Side-chain swaps in a minibinder against a DUF2829 domain-containing protein

The target was a DUF2829 domain-containing protein: MKFSEAFKMMKQGIGMKLPSWGGYWWWDEESKTILMYTKDGNCMDIRETQVVEYTLQNIMSDEWIPANGQNCPILGGKATFSFSEAIKYLKRGMKVAREGWNGKKQYIQLATRISYMTADDKVVNCEHDAIGNKAVAFVGTSGVQMGWLASQADMLADDWIIVEE

The starting minibinder was: QSEKEENLEDLEELLDILKQLEERAMELLEEGDDDDDDDDDDDDFGEPKKKKKKRSKKEIKKMVKKAAKKIYNDFLKNQ

Modelled complex:
Amino acid sequence: MKFSEAFKMMKQGIGMKLPSWGGYWWWDEESKTILMYTKDGNCMDIRETQVVEYTLQNIMSDEWIPANGQNCPILGGKATFSFSEAIKYLKRGMKVAREGWNGKKQYIQLATRISYMTADDKVVNCEHDAIGNKAVAFVGTSGVQMGWLASQADMLADDWIIVEE
Amino acid sequence: QSEKEENLEDLEELLDILKQLEERAMELLEEGDDDDDDDDDDDDFGEPKKKKKKRSKKEIKKMVKKAAKKIYNDFLKNQ
């Protein structure tokens, strides 16, 4: 994802990294800065970098991904979460998936202001957002299922992850 | 994610960080130390263990302007 999108995720409390990194960048709301963490847990304020040119090149990258326990050793184990946290991230506009879904473009996302075309070619528009015109959409290899139905296994799972954009 | 005011705040915060990075680069130029050109430049979070070769003041300002323009355009295009 672009750094502008990555920054929005950092504002939500998610560490962000480039694929080759062992560490990650994290937004500190209190000081209004980005903290840069090494793979060993050492921390540096981005404003104190010794290599400004390289830092700028990183900001210019379009390869930003969420940091988790699989791609970032300092986070340890799997950076997975429960279904309740997955719903919180969905409500913030993030894509989430079971760990076994990842890499296949399979994920769920909150759809809002839903518009659709009827079988007789009429468009029903999203002006119904105030009356709960929202659904959880499952995006799979064969298309989108509007109104995804969570199984008990999905609701009880703790292997939910954030899907990169 | 649908909120225009949050996007503007995010943009302003990023532009402020870029301004501070420019100021940081000017500080580093004033220190005047030459870095060793060592093969040991592995990157683990965007901060190499050895400094890279320094840039001129003019080059740094150009890099900051380029980054600011990219971020500004990205916020306008992909809101």

All structures and effects on binding described here came from prediction, not from experiment.

Trial 1, Leu28Gly + Asp44Glu + Lys51Arg + Ala67Met, ranked far lower than the starting design, the first incumbent. In the binder's first helix, glycine gave up leucine's contact with target Gln50. In its loop, Glu44 lost aspartate's salt bridge to target Lys39, and Arg51 left target Val51. Met67, in the second helix, reached beyond target Met60 to Leu56 and Ile59. The pose shifted, perhaps because methionine needed more room than alanine.

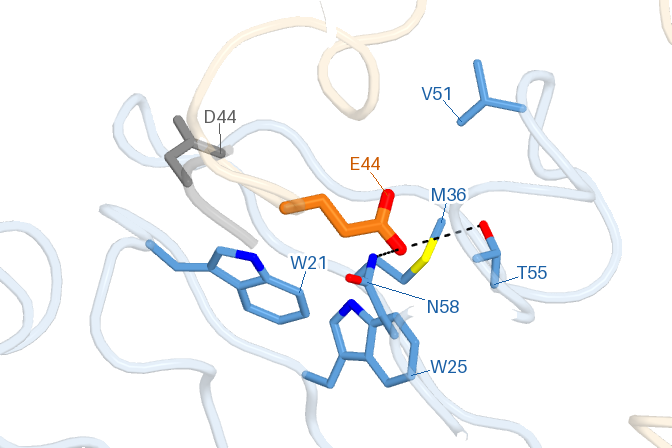
Asp44Glu near target Trp21, Trp25 and Met36, with the old binder overlaid on the new pose, the old side chain gray, the new one orange and target residues blue. These views use one predicted model apiece and draw its polar contacts as dashes; the text counts only contacts that most of the models share.

The calculation strongly disfavored trial 2, Asn7Asp + Leu21Phe + Ala67Thr. Asp7 turned a hydrogen bond with target Lys8 into a salt bridge. Phe21, in the first helix, added target Val52, Leu56 and Ile59 to leucine's partners Ile46 and Thr55, while Thr67 also reached Leu56 and Ile59. Two enlarged side chains thus met the same hydrophobic patch and may have crowded it.

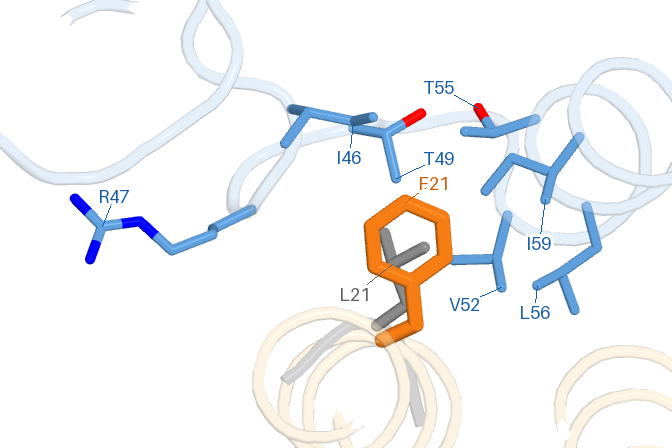
Leu21Phe among target Ile46, Val52, Thr55, Leu56 and Ile59.

Trial 3, Asp44Val + Glu47Tyr + Lys51Arg, ranked level with the incumbent, which stayed. Val44 traded the bridge to target Lys39 for contact with Trp21, Gly23 and Met36. Tyr47 lost glutamate's hydrogen bonds but lay against target Gln50 and Val51. Arg51 again lost its contact, so that loss alone was unlikely to explain trial 1.

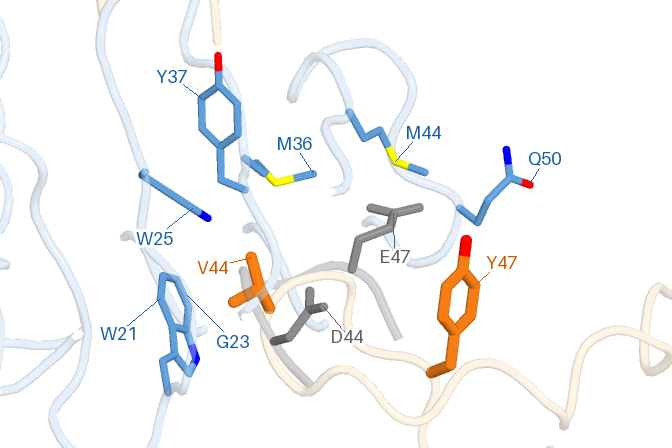
Asp44Val + Glu47Tyr near target Trp21, Met36 and Gln50, with the old binder overlaid on the new pose.

Leu14Tyr + Asp44Thr + Arg55Val, in trial 4, was predicted to diminish binding. Tyr14, in the first helix, kept leucine's contacts with target Phe3 and Phe7 and added Ile59. Thr44 only grazed target Thr38, and Val55 remained against target Glu53. Since the loop had just tolerated losing Asp44, a bulky, hydroxyl-bearing ring at a hydrophobic site was a plausible cause.

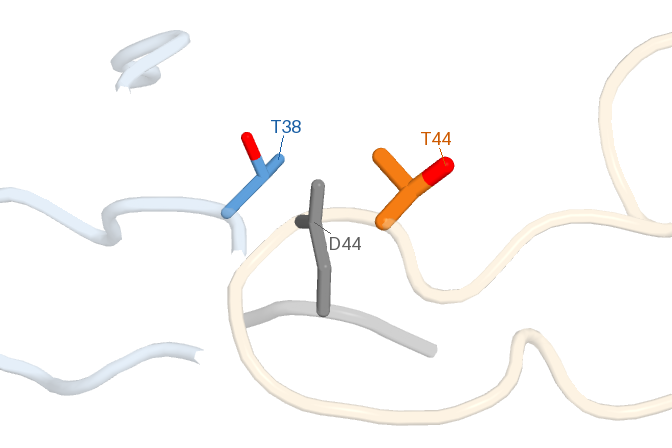
Asp44Thr beside target Thr38, with the old binder overlaid on the new pose.

Trial 5, Phe45Ala + Glu47Ile + Arg55Tyr, left the ranking essentially unchanged. Ala45 lost the ring's contacts with target Met36, Tyr37 and Thr38 and settled against Trp21 and Tyr24. Ile47 exchanged hydrogen bonding for nonpolar contact with target Met36 and Met44, and Tyr55 hydrogen-bonded to target Gln57. The loop's contacts seemed readily interchangeable.

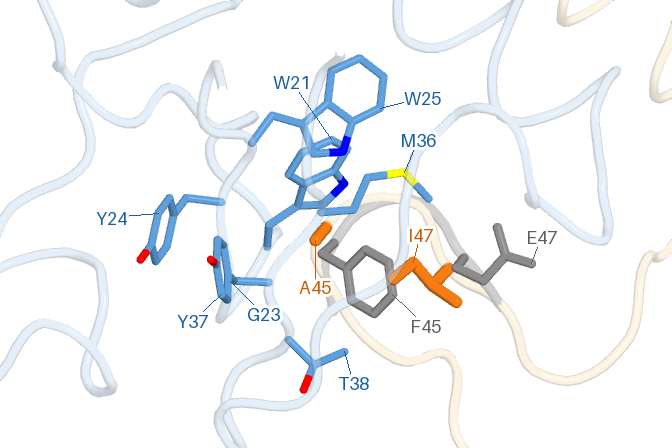
Phe45Ala + Glu47Ile near target Trp21, Tyr24 and Met36.

In trial 6, Glu6Arg + Asp41Asn + Asp42Glu + Lys54Arg ranked higher and became the incumbent. None of these positions, one in the first helix and the rest in the loop, held a lasting contact with the target before or after. The swaps made a very acidic binder less negative, which may have helped, but the contacts did not explain the gain.

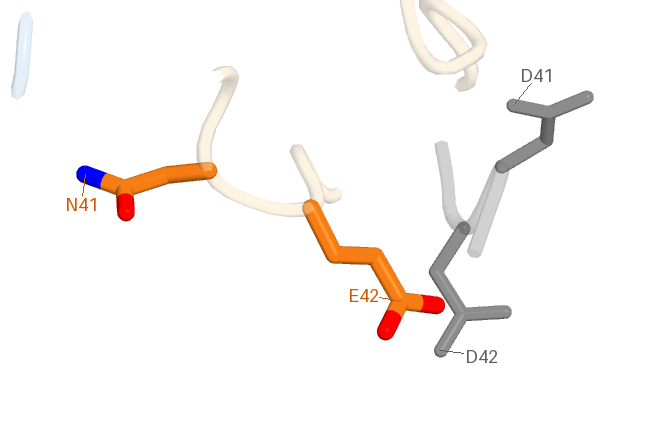
Asp42Glu + Asp41Asn, with the old binder overlaid on the new pose and no target residue near enough to draw.

Trial 7, Glu9Ile + Leu18Ile + Gln20Gly + Arg24Pro, ranked lower. Within the first helix, Ile9 brushed target Lys11 and Ile18 met target Ile59 more firmly, but Gly20 lost target Arg47. Pro24 lost all of arginine's contacts, including hydrogen bonds to the backbone of target Glu48 and Thr49. Glycine and proline also tend to destabilize helices, which could explain why binder Leu21, between them, left target Ile46 and Thr55.

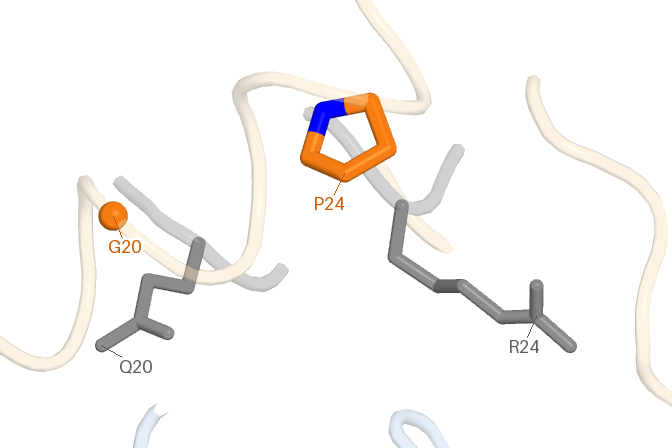
Arg24Pro + Gln20Gly, with the old binder overlaid on the new pose and no target residue within drawing range.

Trial 8, Lys19Ala + Glu47Phe + Phe75Leu, was predicted to boost binding and was carried forward as the incumbent. Neither Ala19 nor Phe47 engaged the target persistently. Leu75, in the second helix, kept phenylalanine's contact with target Ser4 but dropped Lys8, and binder Lys77 no longer lay near the like-charged target Lys2. Less repulsion or alanine's helix preference may have contributed, though no new contact accounted for the result.

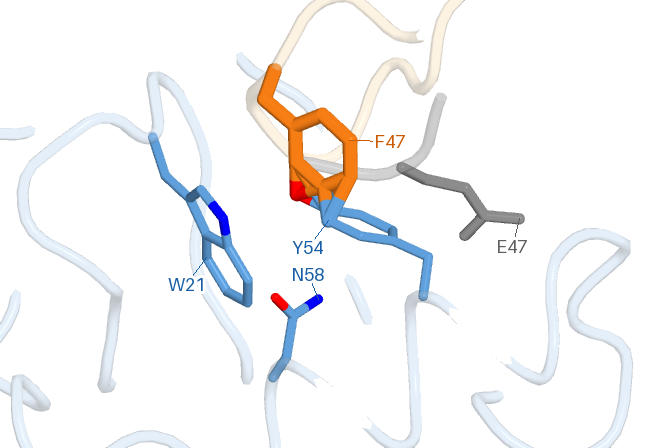
Glu47Phe near target Trp21, Tyr54 and Asn58, with the old binder overlaid on the new pose.

The calculation disfavored trial 9, Asn7Gln + Ile17Leu + Arg24His + Lys49Pro. Gln7 lost the hydrogen bond to target Lys8, as binder Asp10 lost its salt bridge there. Leu17 kept target Ile34 but exchanged Ile46 for Thr33 and Arg47, while Pro49 stayed clear of the target. His24 still bonded to the backbone of target Thr49 but not Glu48, and left Val52, perhaps lacking arginine's reach.

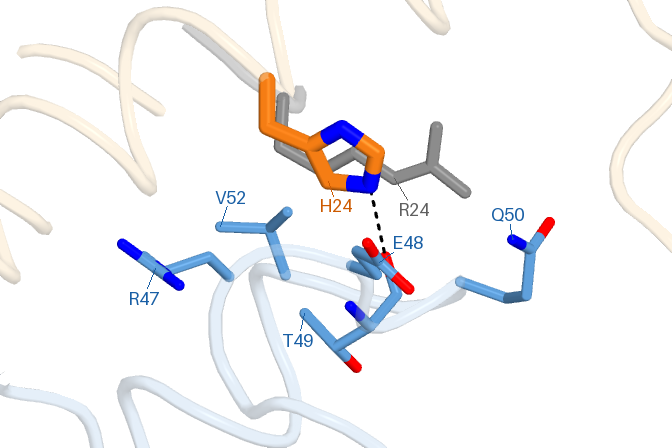
Arg24His beside target Arg47, Glu48, Thr49 and Val52.

Trial 10, Phe45Ala + Arg55Lys + Lys66Gln, made no appreciable difference to the ranking. Phe45 had by now no consistent partner, whereas Ala45 met target Trp21, Gly23 and Tyr24. Lys55 stayed against target Glu53 without arginine's salt bridge, and Gln66, in the second helix, loosened its contact with target Met60. These changes were either minor or offsetting.

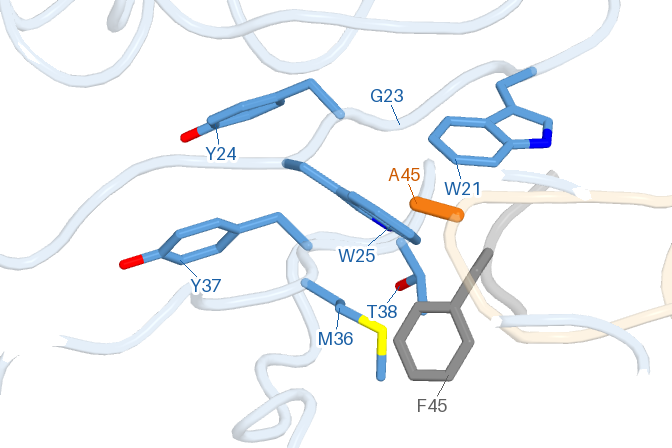
Phe45Ala near target Trp21, Gly23 and Tyr24.

Asp43Glu + Phe45Ala + Arg55Lys, in trial 11, was neither favored nor disfavored. Glu43 gained a hydrogen bond to target Ser20, Ala45 again met target Trp21 and Tyr24, and Lys55 exchanged the salt bridge with target Glu53 for a hydrogen bond through its backbone. Fixing a flexible loop costs entropy, which may have cancelled the benefit of the added contacts.

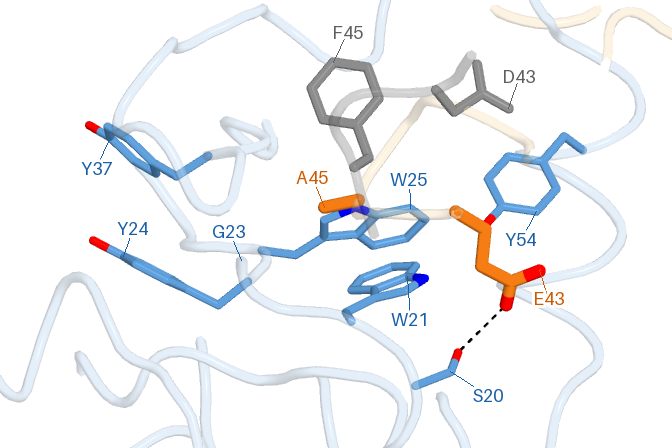
Phe45Ala + Asp43Glu near target Ser20, Trp21 and Tyr24.

Trial 12, Glu9Asp + Leu14Trp + Leu18Glu + Met63Gln, ranked far lower. The binder could not be placed reliably, so its new contacts were unknown. Previously, Leu14 had rested against target Phe3 and Phe7, Leu18 had skirted target Leu56 and Ile59, and Met63, in the second helix, had covered target Glu53 and Leu56. Introducing bulk, charge and polarity together probably spoiled this largely hydrophobic face.

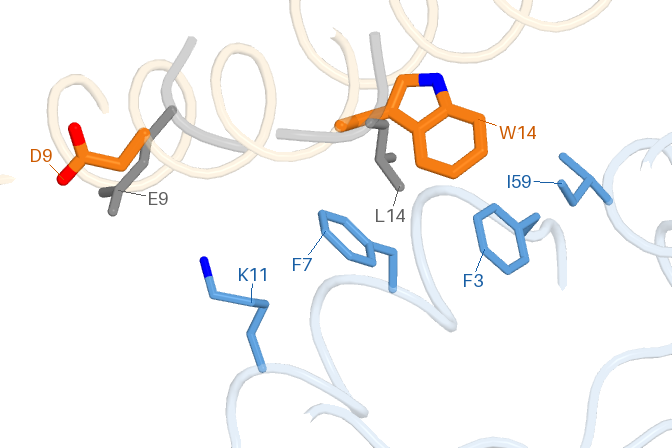
Leu14Trp + Glu9Asp with target Phe3, Phe7, Lys11 and Ile59.

Trial 13, Gln20Ala + Asp43Glu + Phe47Ile + Arg55Tyr, ranked alongside the incumbent. Ala20 preserved the contact with target Arg47 that glycine had lost, suggesting that glutamine's amide was dispensable. Glu43 and Ile47 only skimmed the target, and Tyr55 lay against target Glu53 without a salt bridge.

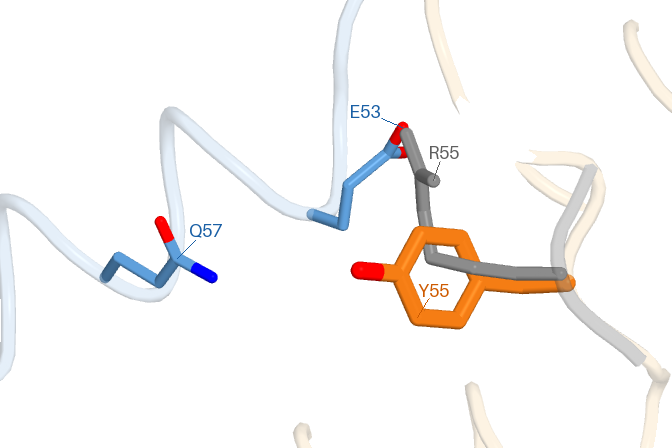
Arg55Tyr beside target Glu53 and Gln57.

A large drop in predicted binding followed trial 14, Glu9Val + Asp10Arg + Leu14Tyr + Phe45Leu. Val9 lost a marginal contact with target Lys11. Asp10, in the first helix, had bridged target Lys8 and Lys11, whereas Arg10 set a positive charge beside Lys8. Tyr14 kept target Phe3 but lost Phe7, and Leu45 gained loop contacts around target Trp21. Charge repulsion, added to a poor fit at position 14, was a likely explanation.

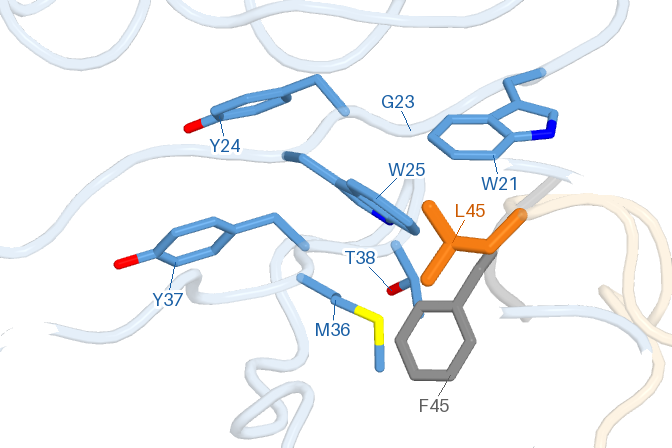
Phe45Leu near target Trp21, Gly23, Tyr24 and Tyr37.

Trial 15, Lys4Tyr + Glu12Gln + Phe45Ala + Arg55Met, had no clear predicted effect. Positions 4 and 12 in the first helix remained out of contact. Ala45 returned to target Trp21 and Tyr24, and uncharged Met55 stayed against target Glu53, again suggesting that this salt bridge mattered little.

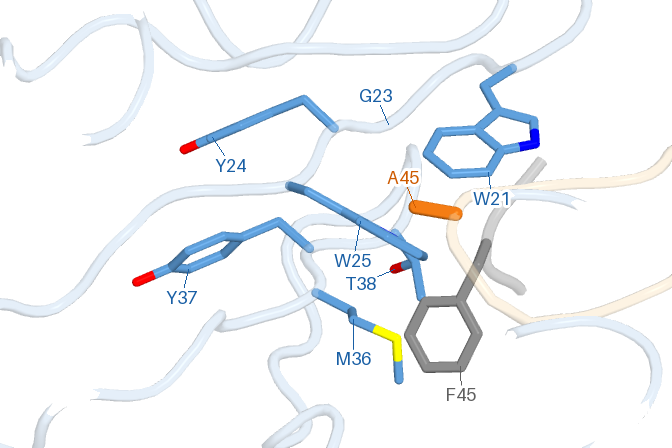
Phe45Ala with target Trp21, Tyr24 and Trp25.

In trial 16, Glu9Arg + Arg24Lys + Asp37Glu ranked about equal to the incumbent. Arg9, like glutamate, only brushed target Lys11, and Glu37 in the loop made no lasting contact. Lys24 lost arginine's hydrogen bonds to the target backbone but kept contact with Glu48 and Val52 and formed a salt bridge with Glu48. A long, positive side chain appeared sufficient here.

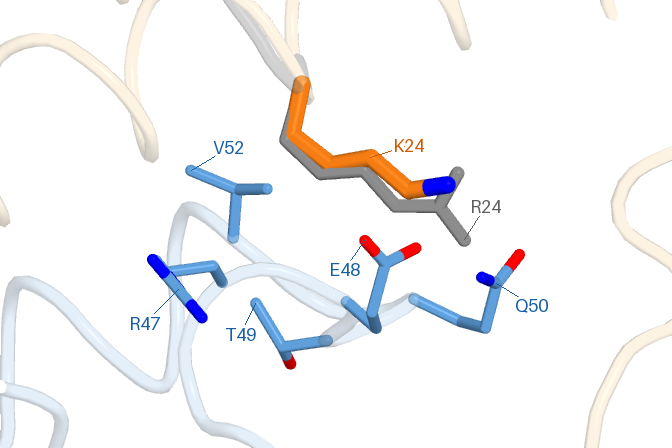
Arg24Lys beside target Glu48, Thr49 and Val52.

The best design overall came from trial 8, ranked above the start and had a confidently predicted interface. It carried Glu6Arg + Lys19Ala + Asp41Asn + Asp42Glu + Glu47Phe + Lys54Arg + Phe75Leu: QSEKERNLEDLEELLDILAQLEERAMELLEEGDDDDDDDDNEDDFGFPKKKKKRRSKKEIKKMVKKAAKKIYNDLLKNQ

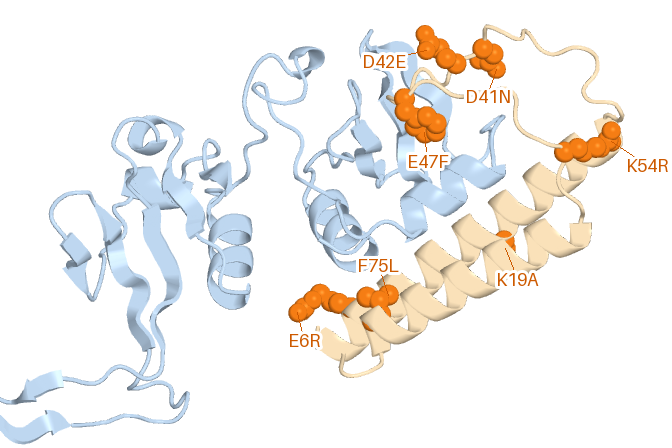
The final complex, with the target pale blue, the binder pale orange and side chains differing from the start as orange spheres.

The predictions favored a binder whose two helices carried the interface, although grouped swaps left individual contributions uncertain. The hydrophobic face suited moderate aliphatic side chains: binder Leu14 against target Phe3 and Phe7, Ile17 against Ile34 and Ile46, Leu21 against Ile46 and Thr55, and Met63 and Val64 against Leu56. Small Ala67 suited target Met60. At the rim, the favored designs kept acidic Asp10 and Glu13 facing target Lys8, Lys11 and Lys32, and arginine at position 24 beside target Glu48, where lysine served about equally well. Binder Lys70 and Asp74 paired with target Asp62 and Lys2, but were never varied.

The calculation disfavored designs with aromatic rings at binder positions 14 or 21, larger residues at 67, a positive charge at 10, polar replacements at 18 and 63, or glycine or proline in the first helix. The loop tolerated varied side chains, and extra contacts there brought no predicted gain.